# Reading an antibody interface with corrinoid adenosyltransferase

Target, corrinoid adenosyltransferase: MRSIVYTRRGDKGETSLFGSRRVSKDSPRIEAYGSIDELNSCIGVAISFSTSEGVSTLLKKVQKLLFVAGADLATELAARGAGEKVPRIRKEDTRWLEKESDELLTKLPPLKNFILPGGGQSAANLQLARSVCRRAERRIVAVGRVEAINPELIPFINRLSTYLFNLARYSNFIEGRQEEAWKKD

Starting antibody Fv: VH: EVQLVQSGAEVKKPGESLKISCKGSGYTFTRYPIGWVRQMPGKGLEWMGYIYPNQSETRYSEKFKVQVTISADKSISTAYLQWSSLKASDTAMYYCARINHKDGLTWYMDVWGQGTLVTVSS VL: DIVMTQTPLSLSVTPGQPASISCRSSQSLGEYSLLVGLHWYLQKPGQSPQLLIYEFSKRASGVPDRFSGSGSGTDFTLKISRVEAEDVGVYYCMQEKKGPFTFGQGTKVEIK

The two are predicted to dock like this:
């Protein structure tokens, strides 16, 4: 799914989901899918500002996993035909995020305070992506209240927000940018 | 070109304090962490910790975090390793090294200081 | 802590012959990472250590192409295709994937 393929069915406020069922564009599942798509675009912006080949490589893998998450969410668990073969988020995808986050934490000093989003351009956009990721999580939770979804989706998106936070911190750290701590007045 | 020059050898007694230095030149000092590595006589290399000079952010190996203080003065491109009270077991060669990350996710020490021999004896 | 185990600990080599040094980690260093945090350093007699190989297989600037690194997971190898007199010293592998960062015990290479 690297290119957008349109159909004329969307022109009437309906969209195709994997598994041959059609739903309204304002349904909880479509809201969640749209949030994952937005998150993927935010990560693309963060990549465009990154000066690190290693950071960009990891973020591109995150983008591939977000395509999987989007397809997974868009496809009912009982789907048949082509929908049965849609890739789904697996527990090892979440473990990969945990492992990568732990590696970053090895190289970061302990954080004692909340920090304000900001710093260099890559870090600031990663914090924006983190905020979008947290909204996507809430949307996925809402779908899970009314439909069965892959139970690995919520742990995955939750861990991704932590990963993006730590990666933003790391980007500031290696670029020599100051992180601003939140202060009470 | 890119160089790390350490302060000279030290002979101290147990209980004394000591601060050794590592001065960077030929590069932007605040862009790269400085790591410290210990080599005890006849032994291998041990990671001690690092400092990122821009914000004086530090992280210590657990073994060393109460034994030494790592600091920097970015205005003179210098990192420091300091003991408040030396022990005979602190006798070792101490290296500083620039940590290259190429703005990436791996850390490797691409430039090393010449070493500072610290001898602690009664 | 990740323990790094080098074998052999000592190696005596006829000039012009190949040499191989093994480094094994107690945990995987690269299974889910695109960049492996395993590096090799050489400490020549009386000198400070110098970077030899970074990211398990990439030669540092100025390092001759007779040096090569390979491996994956827990098992890594440094090879010298033709040992020269200037290659004597102690070779260390080092992991920086998980803190504390740790070195192998070192492999002393001598010319016989």
């Amino acid at each position: 799914m690297r290119s957008i393929v349109y159909t004329r069915r969307g022109d009437k406020g309906e969209t195709s989901l994997f598994g041959s069922r059609r739903v309204s564009k304002d349904s909880p599942r479509i809201e969640a899918y749209g949030s994952i798509d937005e998150l993927n675009s935010c990560i693309g912006v963060a990549i465009s500002f990154s000066t690190s080949e290693g950071v960009s490589t990891l973020l591109k893998k995150v983008q591939k996993l977000l395509f999987v998450a989007g397809a997974d969410l868009a496809t009912e668990l009982a789907a048949r035909g082509a929908g049965e073969k849609v890739p789904r988020i697996r527990k090892e995808d979440t473990r990969w995020l945990e492992k990568e986050s732990d590696e970053l934490l090895t190289k970061l000093p302990p954080l004692k305070n909340f920090i304000l989003p900001g710093g260099g351009q890559s870090a600031a956009n990663l914090q924006l992506a983190r905020s979008v990721c947290r909204r996507a999580e809430r949307r996925i939770v809402a779908v899970g209240r009314v439909e069965a979804i892959n139970p690995e989706l919520i742990p995955f998106i939750n861990r991704l927000s932590t990963y993006l936070f730590n990666l933003a911190r790391y980007s500031n750290f290696i670029e020599g940018r100051q992180e601003e701590a939140w202060k009470k007045d | 070109e890119v160089q790390l020059v350490q302060s000279g050898a030290e002979v101290k007694k147990p209980g004394e304090s000591l601060k050794i230095s590592c001065k960077g030149s030929g590069y932007t000092f605040t862009r790269y962490p400085i790591g410290w590595v210990r080599q005890m006589p006849g032994k291998g290399l041990e990671w001690m910790g690092y400092i990122y000079p821009n914000q004086s952010e530090t992280r210590y190996s657990e073994k060393f975090k109460v034994q030494v203080t790592i600091s920097a003065d970015k205005s003179i491109s210098t990192a420091y390793l300091q003991w408040s009270s030396l022990k005979a077991s602190d006798t070792a060669m101490y290296y500083c090294a620039r940590i290259n990350h190429k703005d990436g996710l791996t850390w490797y020490m691409d430039v090393w200081g010449q070493g500072t021999l610290v001898t602690v004896s009664s | 802590d990740i323990v790094m185990t080098q074998t052999p600990l000592s190696l005596s080599v006829t000039p012009g012959q190949p040499a191989s040094i093994s480094c094994r980690s107690s945990q995987s260093l690269g299974e889910y990472s695109l960049l492996v945090g395993l590096h090799w350093y050489l400490q020549k007699p009386g000198q400070s250590p110098q970077l030899l190989i970074y990211e398990f297989s990439k030669r540092a600037s100025g390092v001759p192409d007779r040096f090569s690194g390979s491996g994956s997971g827990t098992d890594f190898t440094l090879k010298i295709s033709r040992v020269e007199a200037e290659d004597v010293g102690v070779y260390y592998c080092m992991q920086e994937k998980k803190g504390p960062f740790t070195f192998g015990q070192g492999t002393k290479v001598e010319i016989k």

The structures and binding effects described here are inferred by computation, not observed in experiments.

## The CDR-H3 contacts

What does H:W107Q do? (H: and L: mark the binder's heavy and light chains, target residues have no prefix, and each chain is numbered sequentially.) H:Trp107 lies against Lys107 and Phe173 and hydrogen-bonds to Tyr170.

Result: The mutation is predicted to impair binding severely, so the starting sequence remains the working design. No reliable pose emerges. Glutamine can form hydrogen bonds, but probably cannot replace the broad surface of the indole ring.

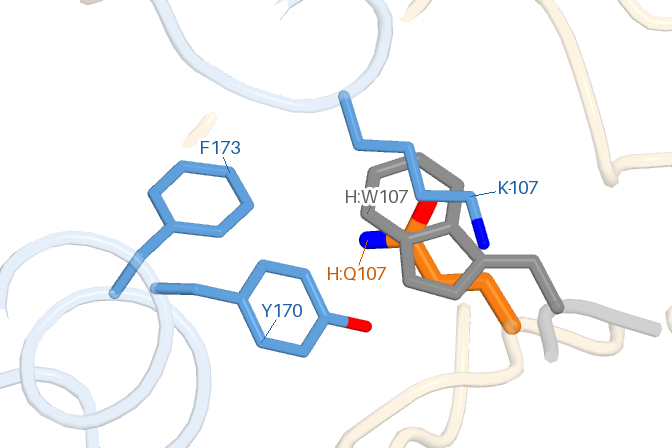
H:W107Q with the old side chain gray, the new one orange, and target residues Lys107, Tyr170 and Phe173 blue. These views use one predicted model apiece and draw its polar contacts as dashes; some don't hold up in repeat predictions, and the text doesn't count them.

What about H:D103S with H:L105V? H:Asp103 hydrogen-bonds through its backbone to Ser52. H:Leu105 does likewise to Lys107 and rests on Gly54, Val55, Leu58 and Tyr170.

Result: This mutant ranks higher and becomes the working design. Valine keeps all the leucine's contacts except Tyr170, while serine only grazes Glu53 and Gly54. The light chain gains contacts with Thr57, Glu103 and Lys107, though packing at Trp96 and Gly176 is lost. Smaller side chains may let the loop settle better, but neither mutation can be credited alone.

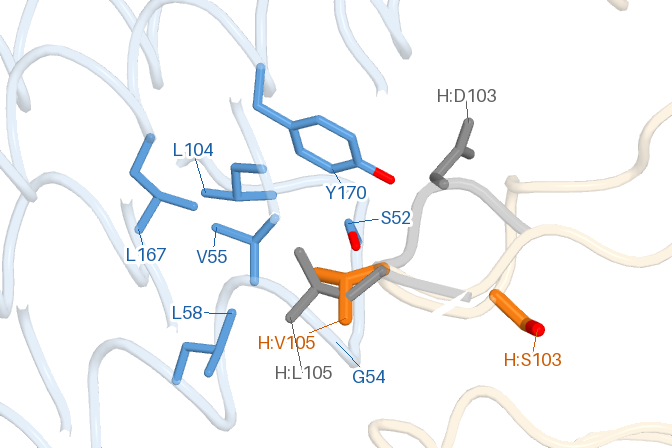
H:L105V and H:D103S with target Ser52, Gly54, Val55, Leu58 and Tyr170.

## Around target Thr106 and Lys107

How do H:R59H, L:Y32F and L:F101D fare together? H:Arg59 hydrogen-bonds to the backbone of Leu105, Thr106 and Leu108. L:Tyr32 touches Lys61, and L:Phe101 leans on Lys107.

Result: The mutant ranks far lower and is dropped. It cannot be placed on the target with confidence. Histidine may be too short to reproduce arginine's bonds, and aspartate removes an aromatic surface, but the effects cannot be separated.

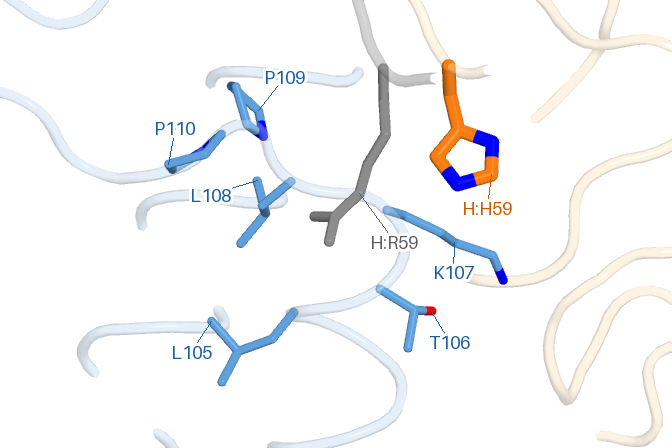
H:R59H beside the target stretch from Leu105 to Pro110.

Does H:T58Y make a difference? H:Thr58 only brushes Pro109 and Pro110.

Result: Predicted binding is essentially unchanged, and threonine stays. Tyrosine makes the same glancing contacts, which suggests that its extra bulk lies outside the interface.

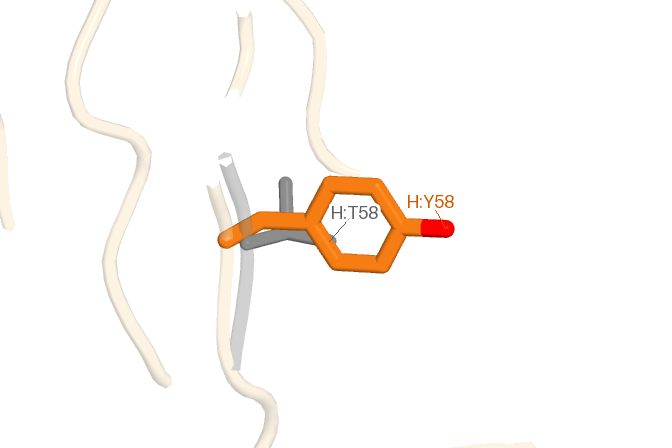
H:T58Y, with no target residue near enough to draw.

What happens with L:G99T and L:F101Q? The backbone of L:Gly99 hydrogen-bonds to Thr106, while L:Phe101 sits against Lys107.

Result: The pair is predicted to impair binding and is set aside. Threonine loses the hydrogen bond, and glutamine finds no lasting contact. CDR-L3 may need glycine's flexibility, a ring against lysine's hydrocarbon stem, or both.

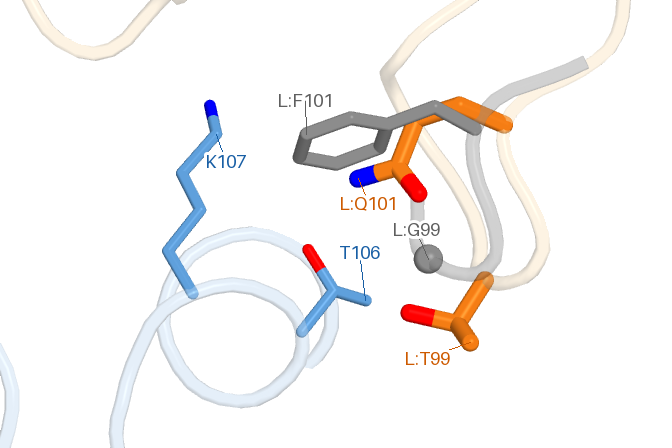
L:G99T and L:F101Q with target Thr106 and Lys107.

## Loop backbones and target Ile174

How does the interface respond to H:N54G plus H:G104A? H:Asn54 touches Gly176 and hydrogen-bonds to its backbone, while H:Gly104 skims Ser52 and Tyr170.

Result: This mutant ranks much lower and is not kept. With no dependable pose, the cause is uncertain. One mutation removes a hydrogen-bonding side chain, and the other may restrict a turn that needs glycine.

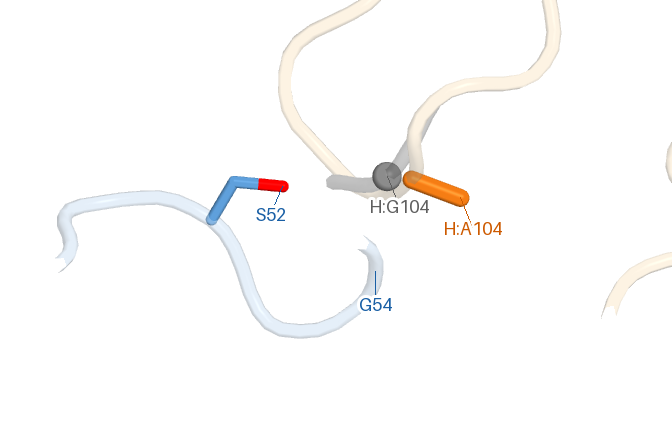
H:G104A with target Ser52 and Gly54.

What follows from L:S28Y? L:Ser28 hydrogen-bonds to Lys99 through its own backbone.

Result: It ranks lower, so serine remains. Tyrosine makes no persistent contact, and both H:Tyr50 and H:Glu57 lose their packing against Phe173. The bulky ring may disturb how the whole binder sits.

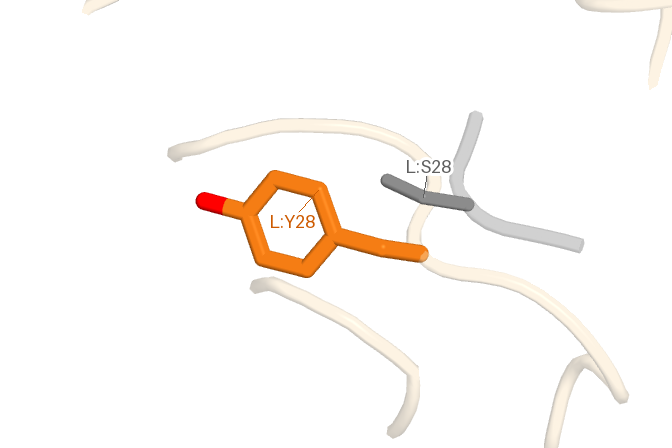
L:S28Y, with no target residue within drawing range.

Where does H:H101I rank? H:His101 rests against Ile174.

Result: The mutation is predicted to improve binding and joins the working design. Isoleucine touches the same residue, so the contacts alone do not explain the gain. A plausible reason is that an aliphatic side chain suits Ile174 better than a polar imidazole does.

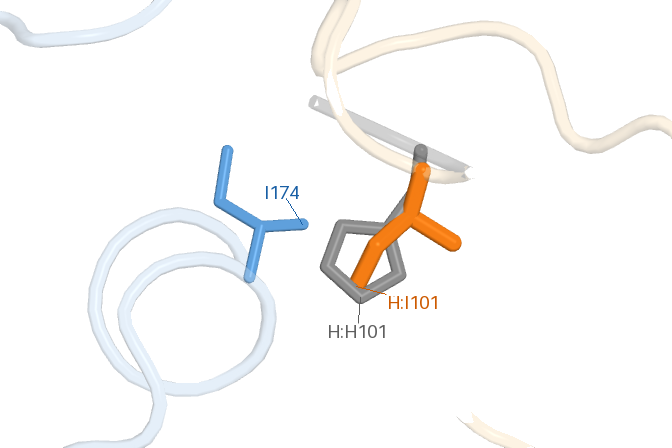
H:H101I with target Ile174.

And what of H:K102Q, next door? H:Lys102 has no stable contact with the target.

Result: The ranking hardly moves, and the mutant is not adopted. Glutamine also finds no partner, although H:Arg31 gains a hydrogen bond to the backbone of Glu175.

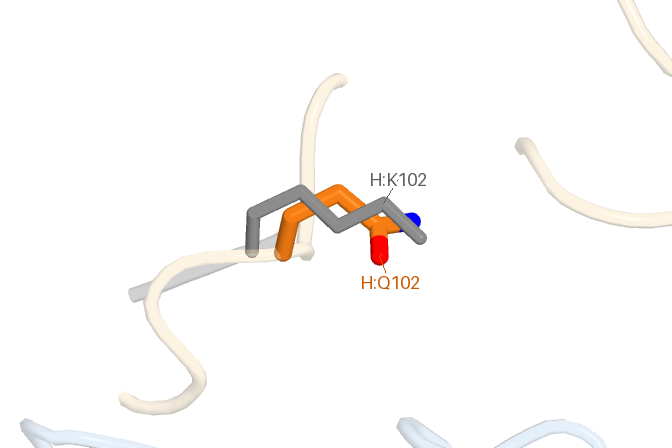
H:K102Q, with no target residue close enough to show.

## The target's Phe173 patch

What comes of combining H:Y50D, H:V105L and L:L35K? H:Tyr50 lies on Phe173 and bonds to the Lys107 backbone. H:Val105 touches Gly54 and Leu58 and bonds to Lys107, while L:Leu35 meets Thr57 and Leu58.

Result: The combination is predicted to impair binding greatly and is discarded. Leucine preserves the valine's contacts, but neither new charged residue holds on to the target. Trading hydrophobic packing for charges that prefer water is the likely cost.

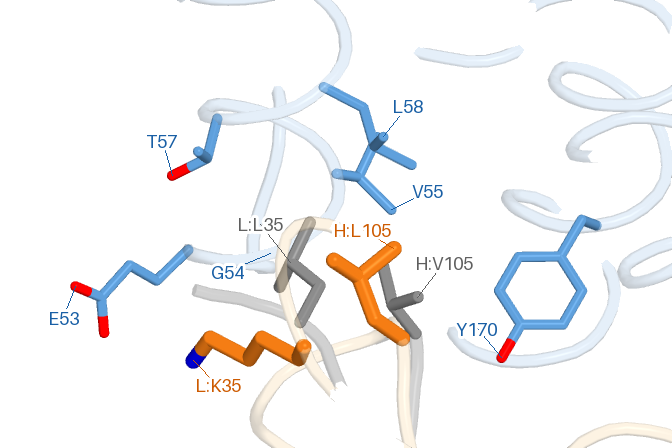
H:V105L and L:L35K with target Gly54, Val55, Thr57, Leu58 and Tyr170.

How about H:Q55N with H:E57V? H:Gln55 contacts Gln178, and H:Glu57 spans Pro109 and Phe173.

Result: The pair ranks lower, leaving the working design as it is. Asparagine scarcely reaches Gln178, and valine keeps only Pro109. Side-chain length appears to matter along this edge.

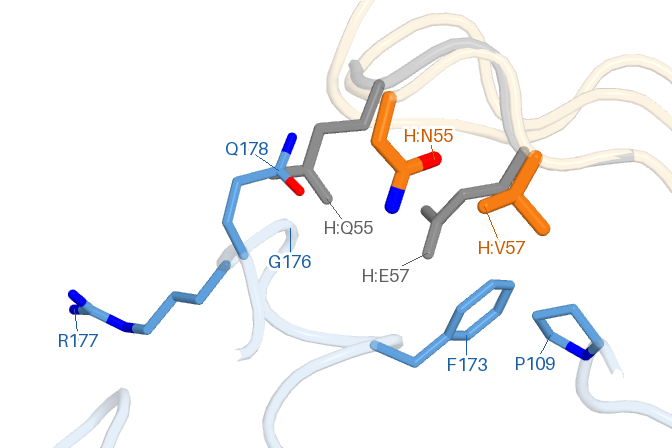
H:E57V and H:Q55N with target Pro109, Phe173 and Gly176 to Gln178.

What do H:Y52D and L:F101Y do together? H:Tyr52 presses on Phe173 and hydrogen-bonds to its backbone, and L:Phe101 contacts Lys107.

Result: Ranking far lower, the mutant is rejected. Aspartate still touches Phe173 but lacks the hydrogen bond, and L:Tyr101 only grazes Thr106 and Lys107. Aspartate's inability to donate that bond may matter, as may the added hydroxyl in CDR-L3.

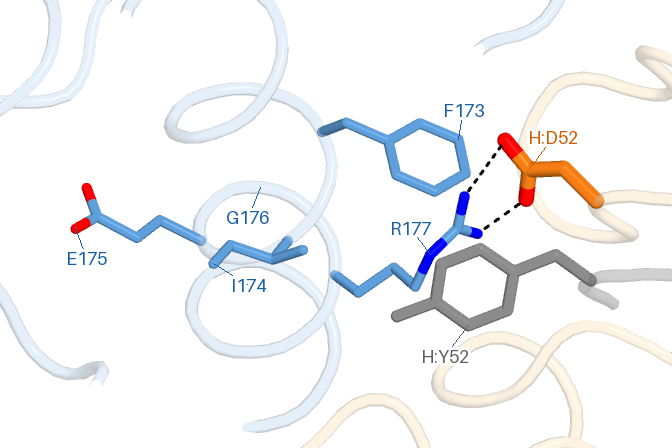
H:Y52D beside the target stretch from Phe173 to Arg177.

What is the effect of H:W107Y, L:E31D and L:K97Y? H:Trp107 nestles among Lys107, Tyr170 and Phe173, bonding to Tyr170. L:Glu31 brushes Trp96, and L:Lys97 forms salt bridges with Glu100 and Glu103.

Result: This set is predicted to impair binding sharply and is not retained. The modelled placement is unreliable. Tyrosine may be a poor substitute for the larger indole, and it cannot supply lysine's charge.

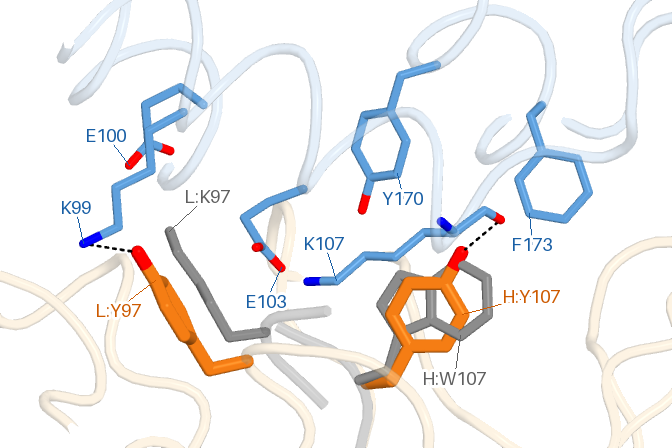
H:W107Y and L:K97Y with target Glu100, Glu103, Lys107, Tyr170 and Phe173.

## The target's Ser52 to Leu58 stretch

How does H:G104I fare? The backbone of H:Gly104 now hydrogen-bonds to Tyr170.

Result: It ranks far lower, and glycine stays. Isoleucine keeps that bond and adds packing against Val55 and Tyr170, but neighbouring H:Ser103 loses its backbone bonds to Ser52 and Gly54. Together with the earlier alanine-containing mutant, this suggests that a side chain here distorts the loop.

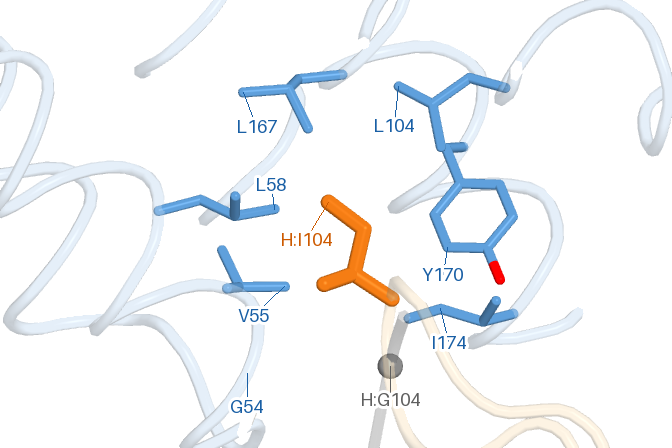
H:G104I with target Gly54, Val55, Leu58, Tyr170 and Ile174.

What should we expect from H:K102Q, L:V36N and L:P100L? None of the three original residues contacts the target consistently.

Result: The mutant is predicted to improve binding and becomes the working design. The binder shifts position. H:Gln102 touches Ile174, hydrogen-bonds to that residue's backbone, and uses its own backbone to bond to Ser52. L:Asn36 grazes Glu103, and L:Leu100 has no steady partner. H:Ser103 gains a backbone bond to Glu53, while H:Tyr50 loses its contacts and H:Asn54 its hydrogen bond. Since H:K102Q alone is neutral, one or both light-chain mutations probably enable the new arrangement.

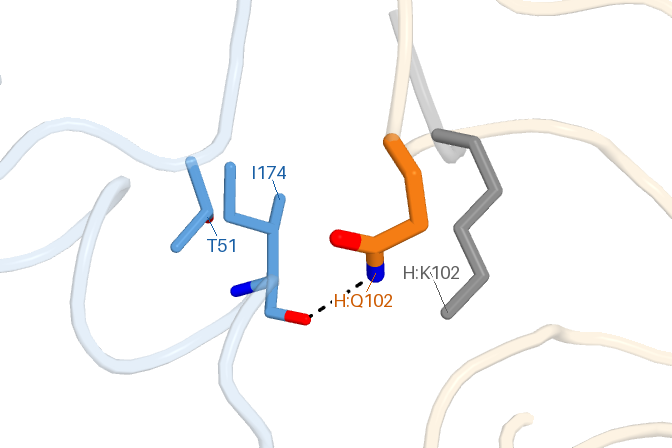
H:K102Q with target Thr51 and Ile174.

How do H:I101W, H:V105Y and L:L35W compare? H:Ile101 touches Ile174, H:Val105 covers Gly54, Val55 and Leu58, and L:Leu35 now lies against Glu100, Glu103 and Leu104. The latter two binder residues also make backbone bonds to Lys107.

Result: The mutant ranks much lower and is not carried forward. Both tryptophans add contacts, but tyrosine loses Val55 and Leu58, and H:Ser103 loses its bonds to Ser52 and Glu53. The added bulk probably displaces CDR-H3, outweighing the new packing.

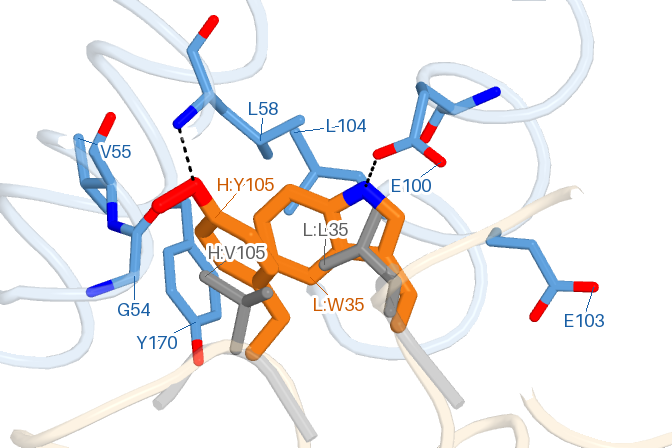
L:L35W and H:V105Y with target Gly54, Val55, Leu58, Glu100, Glu103, Leu104 and Tyr170.

## The interface as a whole

The best design carries H:H101I, H:K102Q, H:D103S, H:L105V, L:V36N and L:P100L. It ranks far higher than the start, with a confidently predicted interface.

Its sequence: VH: EVQLVQSGAEVKKPGESLKISCKGSGYTFTRYPIGWVRQMPGKGLEWMGYIYPNQSETRYSEKFKVQVTISADKSISTAYLQWSSLKASDTAMYYCARINIQSGVTWYMDVWGQGTLVTVSS VL: DIVMTQTPLSLSVTPGQPASISCRSSQSLGEYSLLNGLHWYLQKPGQSPQLLIYEFSKRASGVPDRFSGSGSGTDFTLKISRVEAEDVGVYYCMQEKKGLFTFGQGTKVEIK

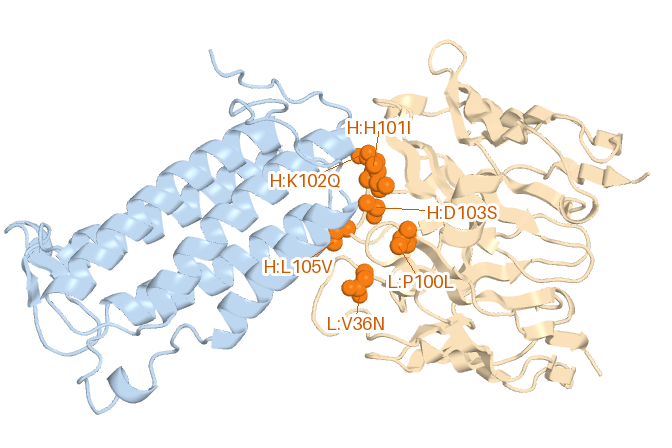
The whole final complex, with the target pale blue, the binder pale orange and the side chains that differ from the start as orange spheres.

The predictions favor an interface built on CDR-H3: H:Trp107 against Lys107, Tyr170 and Phe173, aliphatic H:Ile101 against Ile174, and compact H:Val105 on Gly54, Val55 and Leu58. They also favor glycine at H:104, which appears to let H:Ser103 make backbone bonds along Ser52 to Gly54. H:Gln102 is favored only in company with the light-chain mutations.

Around this core, the preferred designs keep the hydrogen-bond donors H:Tyr52 and H:Arg59 facing target backbone, and long side chains at H:55 and H:57. In the light chain, they keep hydrophobic L:Leu35 and L:Phe101, small L:Ser28 and L:Gly99, and acidic L:Glu96 paired with Lys107. Much of this evidence comes from combined mutations, so individual preferences are tentative.

The predictions disfavor replacing H:Trp107, putting charges in place of hydrophobic packing residues, and crowding the tip of CDR-H3, even when the larger side chains touch more of the target.